# A nanobody against a Methylobacterium response regulator

The target is a Methylobacterium response regulator, or possibly one domain of it: MTGRVDEPVGHPFGFVLSEDEDQRERICRSLSSEGFDVLAFLDVGSAQAWLDEETPEVAIVDGAAGSGFEIVAEIIEARGVRMMSIA

The starting nanobody, numbered sequentially along its chain: QVQLVESGGGLVQAGGSLRLSCAASGRTSGILAAGWFRQAPGKEREFVAVVRWSSGGTDYAHSVKGRFTISRDNAKNTVYLQMNSLKPEDTAVYYCAVVAVPDPNYAKLYWGQGTQVTVSS

Predicted complex (target, then binder):
């Protein structure tokens, strides 16, 4: 009933989906240093379960061919979330 | 609200073929991607294949690449999985998954109820 259904409430979440442990750790440190509460996931199922309840402020999806991570990326992009690149 | 109904599962001998179908119904405007996952007893659900709805671009798990082909029919809101050269290791419940935007404010992943595929040696 409020006019604020499209704005996040609470802490700014940073979303990370990556199978690579070293890359995931590096991304998590980078986002944490920018002030995000970072949620890191290894697989589509756990990532999707979280997205059913929350929408992050920023996201990095780092998936190799054959991972299926583009399914998650499609959700995030469709919600208008800022997708960040890994340098 | 999107409902997904899988069909085409069954029992097949190793080396055989099956074709799975998944029909999406309800508020199906804005399908963005569709795919298949599978879950064997005692294992986590794993990715099998995905097709991007507008471009037709595809990706496959390494274990099925070259044997399975995903396709879609945009007019029927249906995704297919052609499974050739089936192995006992392919035995699992196969789940259809669809990324859709039935409400313009909220994209999400929808799941079917699953269809059993059993490959006997």
């Amino acid at each position: 009933m409020t006019g604020r259904v499209d704005e996040p409430v609470g802490h700014p979440f940073g979303f990370v989906l990556s199978e690579d442990e070293d890359q995931r750790e590096r991304i998590c440190r980078s986002l944490s240093s920018e002030g995000f509460d970072v949620l890191a996931f290894l697989d589509v199922g756990s990532a999707q379960a979280w997205l059913d309840e929350e929408t992050p402020e920023v996201a990095i999806v780092d998936g190799a061919a054959g991972s299926g991570f583009e399914i998650v990326a499609e959700i995030i992009e469709a919600r208008g979330v800022r997708m960040m690149s890994i340098a | 609200q999107v409902q997904l109904v899988e069909s085409g599962g069954g029992l097949v001998q190793a080396g055989g073929s099956l074709r799975l179908s998944c029909a999406a119904s309800g508020r199906t405007s804005g399908i963005l991607a569709a795919g298949w996952f599978r879950q064997a007893p005692g294992k986590e659900r794993e990715f099998v294949a995905v097709v991007r709805w507008s471009s037709g671009g595809t990706d496959y798990a390494h274990s099925v690449k070259g044997r399975f082909t995903i396709s879609r029919d945009n007019a029927k809101n249906t995704v297919y999985l052609q499974m050739n050269s089936l192995k006992p290791e392919d035995t699992a419940v196969y789940y259809c998954a669809v990324v859709a935007v039935p409400d313009p404010n909220y994209a999400k992943l929808y799941w079917g109820q699953g269809t059993q595929v059993t490959v006997s040696s």

All structures and binding outcomes here are computed predictions, with no experiments behind them.

## CDR3 against the target's helices

Trial 1 makes the swap L109M in the binder's CDR3, where leucine packs against the target's Q48 and I71. Due to L109M, the predicted interaction is reinforced. Methionine keeps both contacts and adds I75, probably because its longer, flexible chain reaches further across this hydrophobic patch. The variant becomes the parent sequence, on which the next swaps are made.

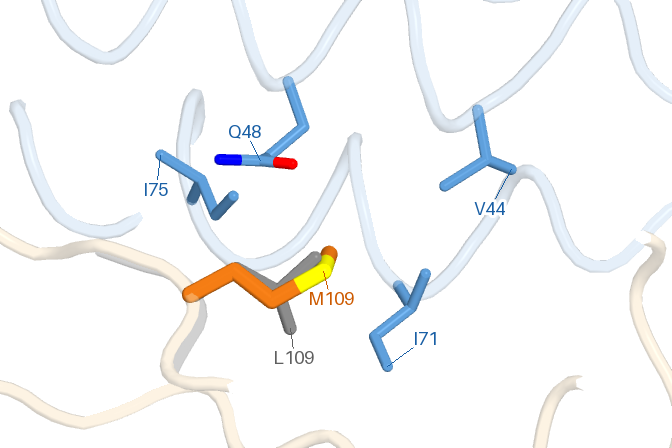
L109M beside the target's V44, Q48, I71 and I75, with the old side chain gray, the new one orange and target residues blue. The close-ups each come from a single predicted structure, whose polar contacts are dashed; the description keeps to bonds found in a majority of the models.

Trial 2 is A107V, also in CDR3. The alanine rests on the target's I75 and hydrogen-bonds to R79 through its own backbone. The A107V variant should bind less tightly than the parent sequence, so it is dropped. Valine keeps both interactions and adds the target's A78, so the contacts do not explain the loss. Its branched side chain may suit the loop's shape less well.

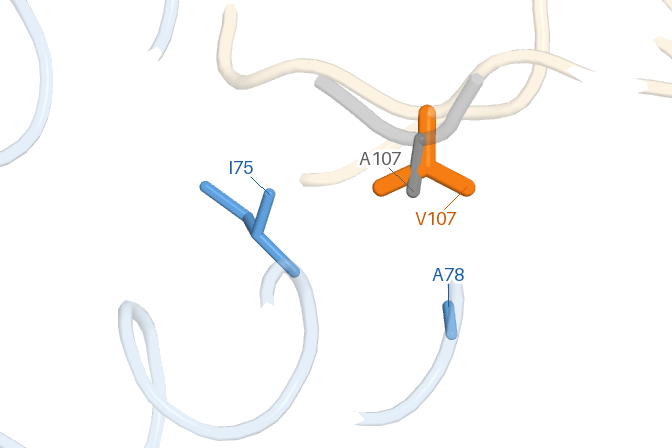
A107V with the target's I75 and A78.

Trial 3 pairs A107V with M109L, replacing the alanine on the target's I75 and R79 and the methionine on Q48, I71 and I75. The resulting complex is likely looser than with the parent sequence, which stays. Valine again reaches A78, while leucine gives up I75. Both swaps go against the earlier preferences, so either could contribute.

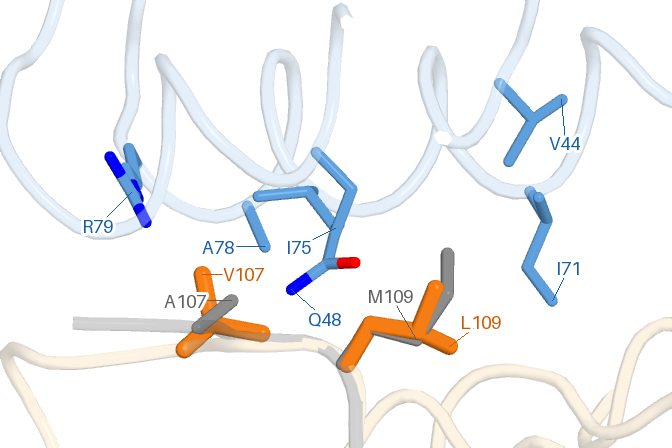
M109L and A107V near the target's V44, Q48, I71, I75, A78 and R79.

## CDR1, CDR2 and CDR3 across the binding face

Trial 4 combines L32Y, D59I and M109L. L32 in CDR1 only grazes the target's E74 and A78. D59 in CDR2 touches A65 and hydrogen-bonds to the backbone of G66, but lies near the like-charged E70. M109 covers Q48, I71 and I75. The predicted verdict on this variant is an improved binder, and all three swaps enter the parent sequence.

Y32 now packs on the target's A78 and I59 on E70, while L109 holds all three of methionine's partners and adds a backbone hydrogen bond to Q48. Other binder residues adjust too: A33 and R52 settle against E74, and R52 gains a salt bridge to E77, though F37 loses V44 and V50 loses E70 and I71. Relief of the repulsion with E70 is a plausible cause of the gain, but no swap is tested alone.

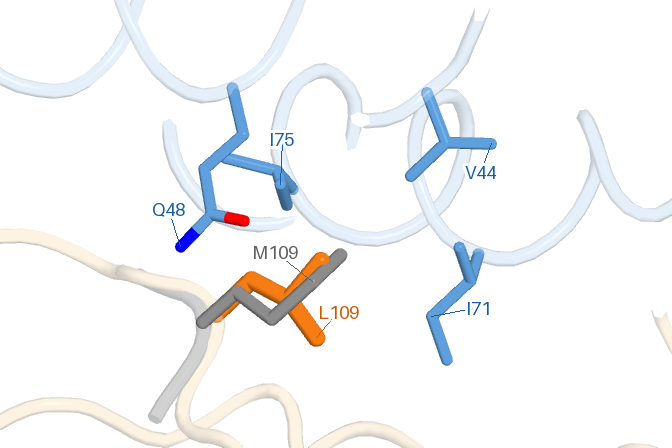
M109L beside the target's V44, Q48, I71 and I75.

Trial 5 makes I59V and A107F. I59 leans on the target's E70, and A107 makes its backbone bond to R79. Swapped into the parent sequence, the pair severely impairs predicted binding and is discarded. No reliable bound structure emerges, so there are no new contacts to read. Valine may be too short at 59, or the ring may disturb CDR3.

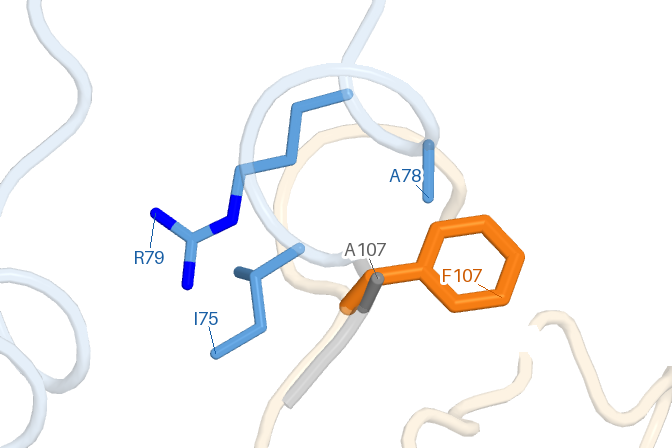
A107F near the target's I75, A78 and R79.

Trial 6 brings Y32F, Y106I and L109K. The two tyrosines touch the target's A78 and R79 respectively, and L109 lies on Q48, I71 and I75. Due to these swaps, the predicted interaction is badly undermined, and the parent sequence stands. The binder has no dependable placement. Lysine is a natural suspect, since it would put a charge against two isoleucines, but the other swaps cannot be cleared.

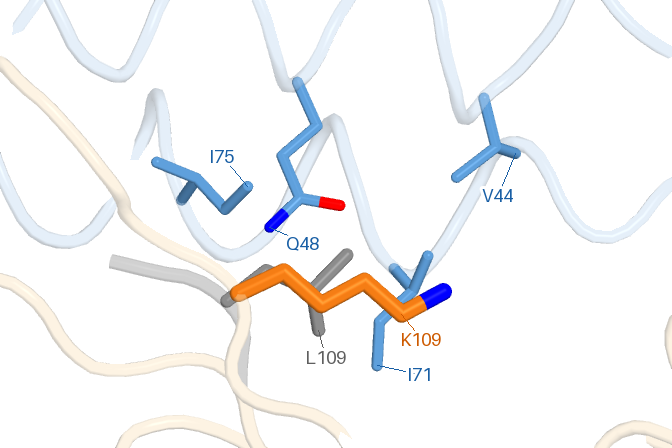
L109K, laid onto the earlier design's pose, with the target's V44, Q48, I71 and I75.

Trial 7 tests I59H, V99Y and L109Y. I59 contacts the target's E70, V99 in CDR3 sits among I71, E74 and I75, and L109 shares those two isoleucines. This variant should bind far less tightly than the parent sequence and is set aside. Its orientation on the target is uncertain. Two tyrosines could crowd a patch that smaller aliphatic residues already cover.

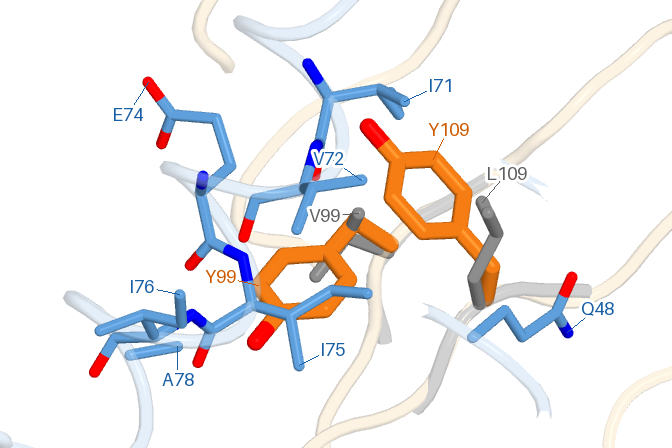
V99Y and L109Y, laid onto the earlier design's pose, with the target's Q48, I71, V72, E74, I75, I76 and A78.

Trial 8 makes R52K, I59S and L109F. R52 in CDR2 forms salt bridges with the target's E74 and E77, I59 packs on E70, and L109 on Q48, I71 and I75. The complex bearing these swaps is likely much looser than with the parent sequence, and none is kept. Without a trustworthy structure, weaker charge pairing, lost packing at 59 and excess bulk at 109 all remain possible causes.

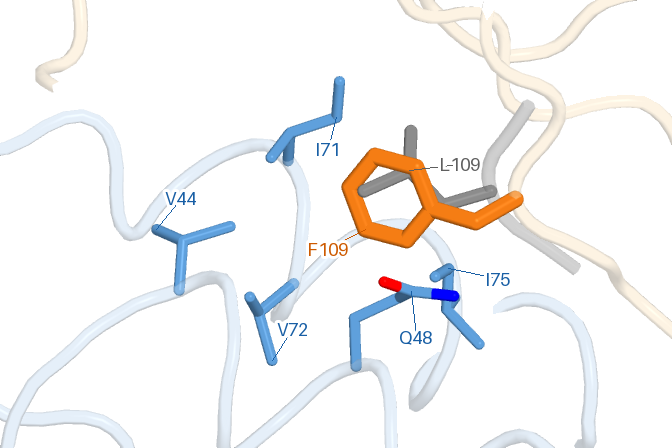
L109F among the target's V44, Q48, I71, V72 and I75.

Trial 9 combines A33T, I59V and A107G, at residues that meet the target's E74, E70 and R79 respectively. The predicted verdict is a greatly impaired binder, leaving the parent sequence in place. No binding mode is well defined. Threonine may crowd E74, and glycine may loosen CDR3. I59V also appears in trial 5, which casts suspicion on it without isolating it.

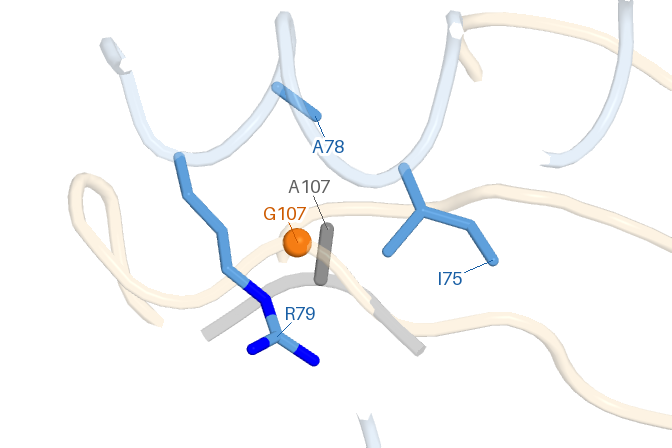
A107G near the target's I75, A78 and R79.

Trial 10 pairs R52K with A107S, changing the arginine that bridges the target's E74 and E77 and the alanine bonded to R79. Swapped into the parent sequence, they impair predicted binding and are not retained. Serine keeps the R79 bond and adds one to the backbone of I75, but lysine pairs only with E74. Losing E77 may be the cost, as arginine's broad guanidinium group spans two carboxylates more easily.

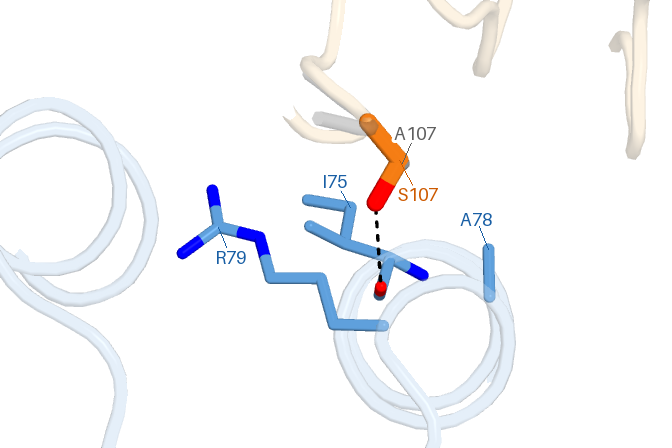
A107S with the target's I75, A78 and R79.

## CDR3 and its neighbours along the I71 to R79 helix

Trial 11 makes V99L and A107S. V99 packs on the target's I71, E74 and I75, and A107 bonds to R79. Due to this pair, the predicted interaction is sharply undermined, so the parent sequence is unchanged. No credible complex is found. Because S107 allows a defined structure in trial 10, the larger leucine at 99 is the likelier cause.

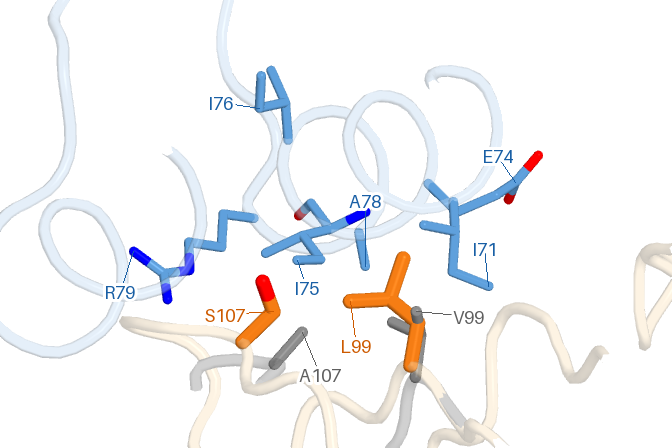
V99L and A107S, laid onto the earlier design's pose, with the target's I71, E74, I75, I76, A78 and R79.

Trial 12 introduces V101R and Y106L in CDR3. V101 has no lasting contact with the target, while Y106 lies against R79. The variant should bind more tightly than the parent sequence, and it takes over that role. L106 still packs on R79 and R101 still has no stable partner, so the contacts leave the gain unexplained. Arginine might be drawn to this acidic target from a distance, or leucine might fit more comfortably.

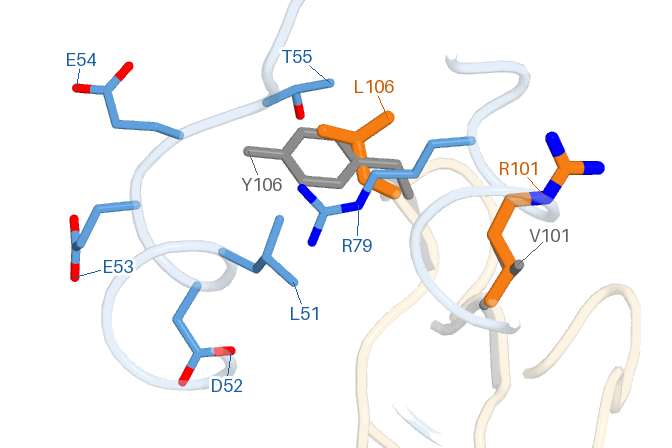
Y106L and V101R with the target's L51, D52, E53, E54, T55 and R79.

Trial 13 makes A33V and V99I. Both old residues touch the target's E74, and V99 also meets I71 and I75. This complex is likely far looser than with the parent sequence, and the swaps are dropped. The binder cannot be placed with any certainty. Each swap adds only a little volume, which suggests that at least one site has no room to spare.

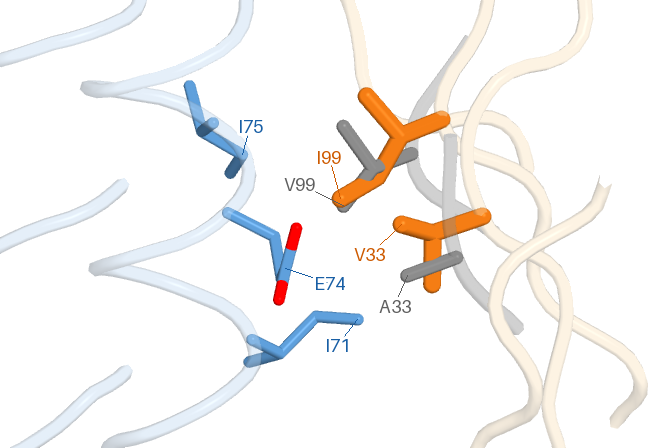
V99I and A33V near the target's I71, E74 and I75.

Trial 14 tests I59R and A107Y, replacing the isoleucine on the target's E70 and the alanine bonded to R79. The predicted verdict is a much impaired binder, and the parent sequence stays. Yet R59 forms a salt bridge with E70, Y107 reaches A78 while keeping the R79 bond, and the binder's Y32 gains E74 and E77. These contacts do not account for the drop. As in trial 2, touching more of the target need not mean fitting it better.

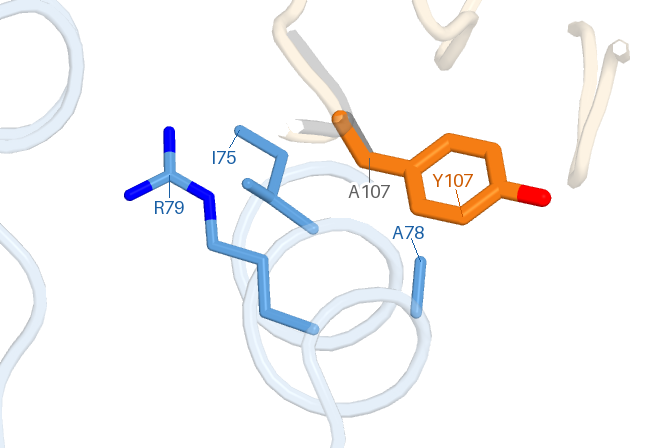
A107Y with the target's I75, A78 and R79.

Trial 15 is V99N alone, at the valine lying on the target's I71, E74 and I75. Swapped into the parent sequence, it severely impairs predicted binding and is rejected. No well-supported structure remains. Asparagine is close to valine in size, so the likely problem is a polar amide against two isoleucines, which offer it no side-chain hydrogen bonds.

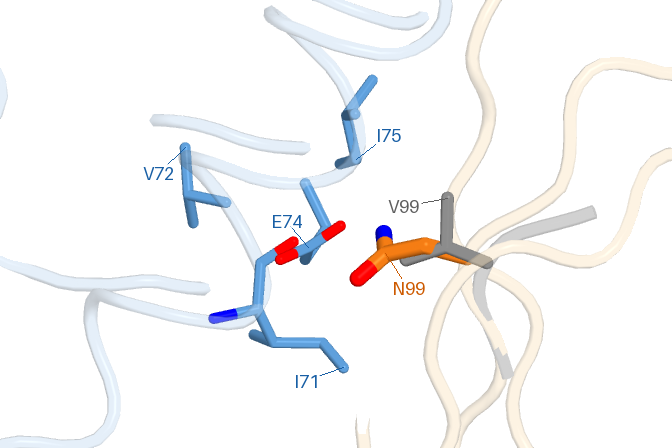
V99N, laid onto the earlier design's pose, with the target's I71, V72, E74 and I75.

Trial 16 makes V99R at the same contact with the target's I71, E74 and I75. Due to V99R, the predicted interaction is heavily undermined, and valine stays. Again the binding geometry is unresolved. Although E74 offers an opposite charge, arginine is probably too long and polar for what appears to be a snug hydrophobic site.

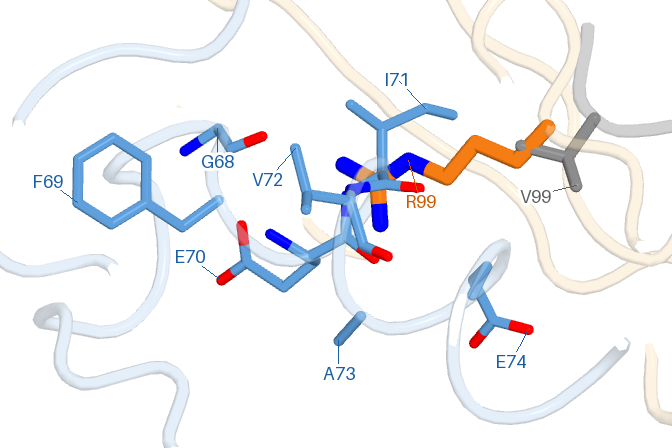
V99R, laid onto the earlier design's pose, with the target's G68, F69, E70, I71, V72, A73 and E74.

## The whole interface

The best design is the variant from trial 12, carrying L32Y, D59I, V101R and Y106L. It has a confidently modelled interface and is predicted to bind far better than the starting nanobody.

Its sequence is: QVQLVESGGGLVQAGGSLRLSCAASGRTSGIYAAGWFRQAPGKEREFVAVVRWSSGGTIYAHSVKGRFTISRDNAKNTVYLQMNSLKPEDTAVYYCAVVARPDPNLAKLYWGQGTQVTVSS

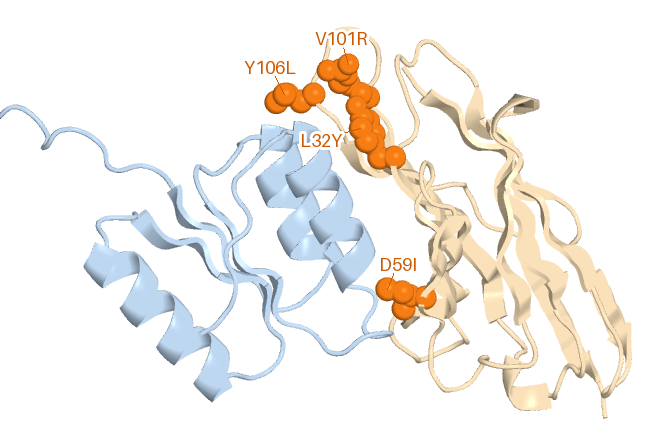
The final complex, with the target pale blue, the binder pale orange and the side chains that differ from the start as orange spheres.

The predictions favor a binder that covers the target's I71 and I75 with aliphatic side chains of the right size. Position 99 wants valine, as every variant replacing it fares far worse. Position 109 takes leucine or methionine, while variants with a ring or charge there do poorly, though always alongside other swaps. Framework residues complete this face, untested by any swap: F37 on the target's G68 and I71, F47 on the G66 to G68 loop, and W111 hydrogen-bonding to Q48.

Along the target's acidic stretch, the predictions favor arginine at binder position 52 to pair with E74 and E77, alanine at 33 against E74, and an uncharged isoleucine at 59 against E70. At the helix end, the favored design puts Y32 on the target's A78, L106 on R79, and a small alanine at 107 whose backbone bonds to R79. The evidence for most of these comes from combined swaps. The things to avoid are bulk or polarity at 99, larger side chains at 107 and probably 33, and a negative charge beside the target's E70.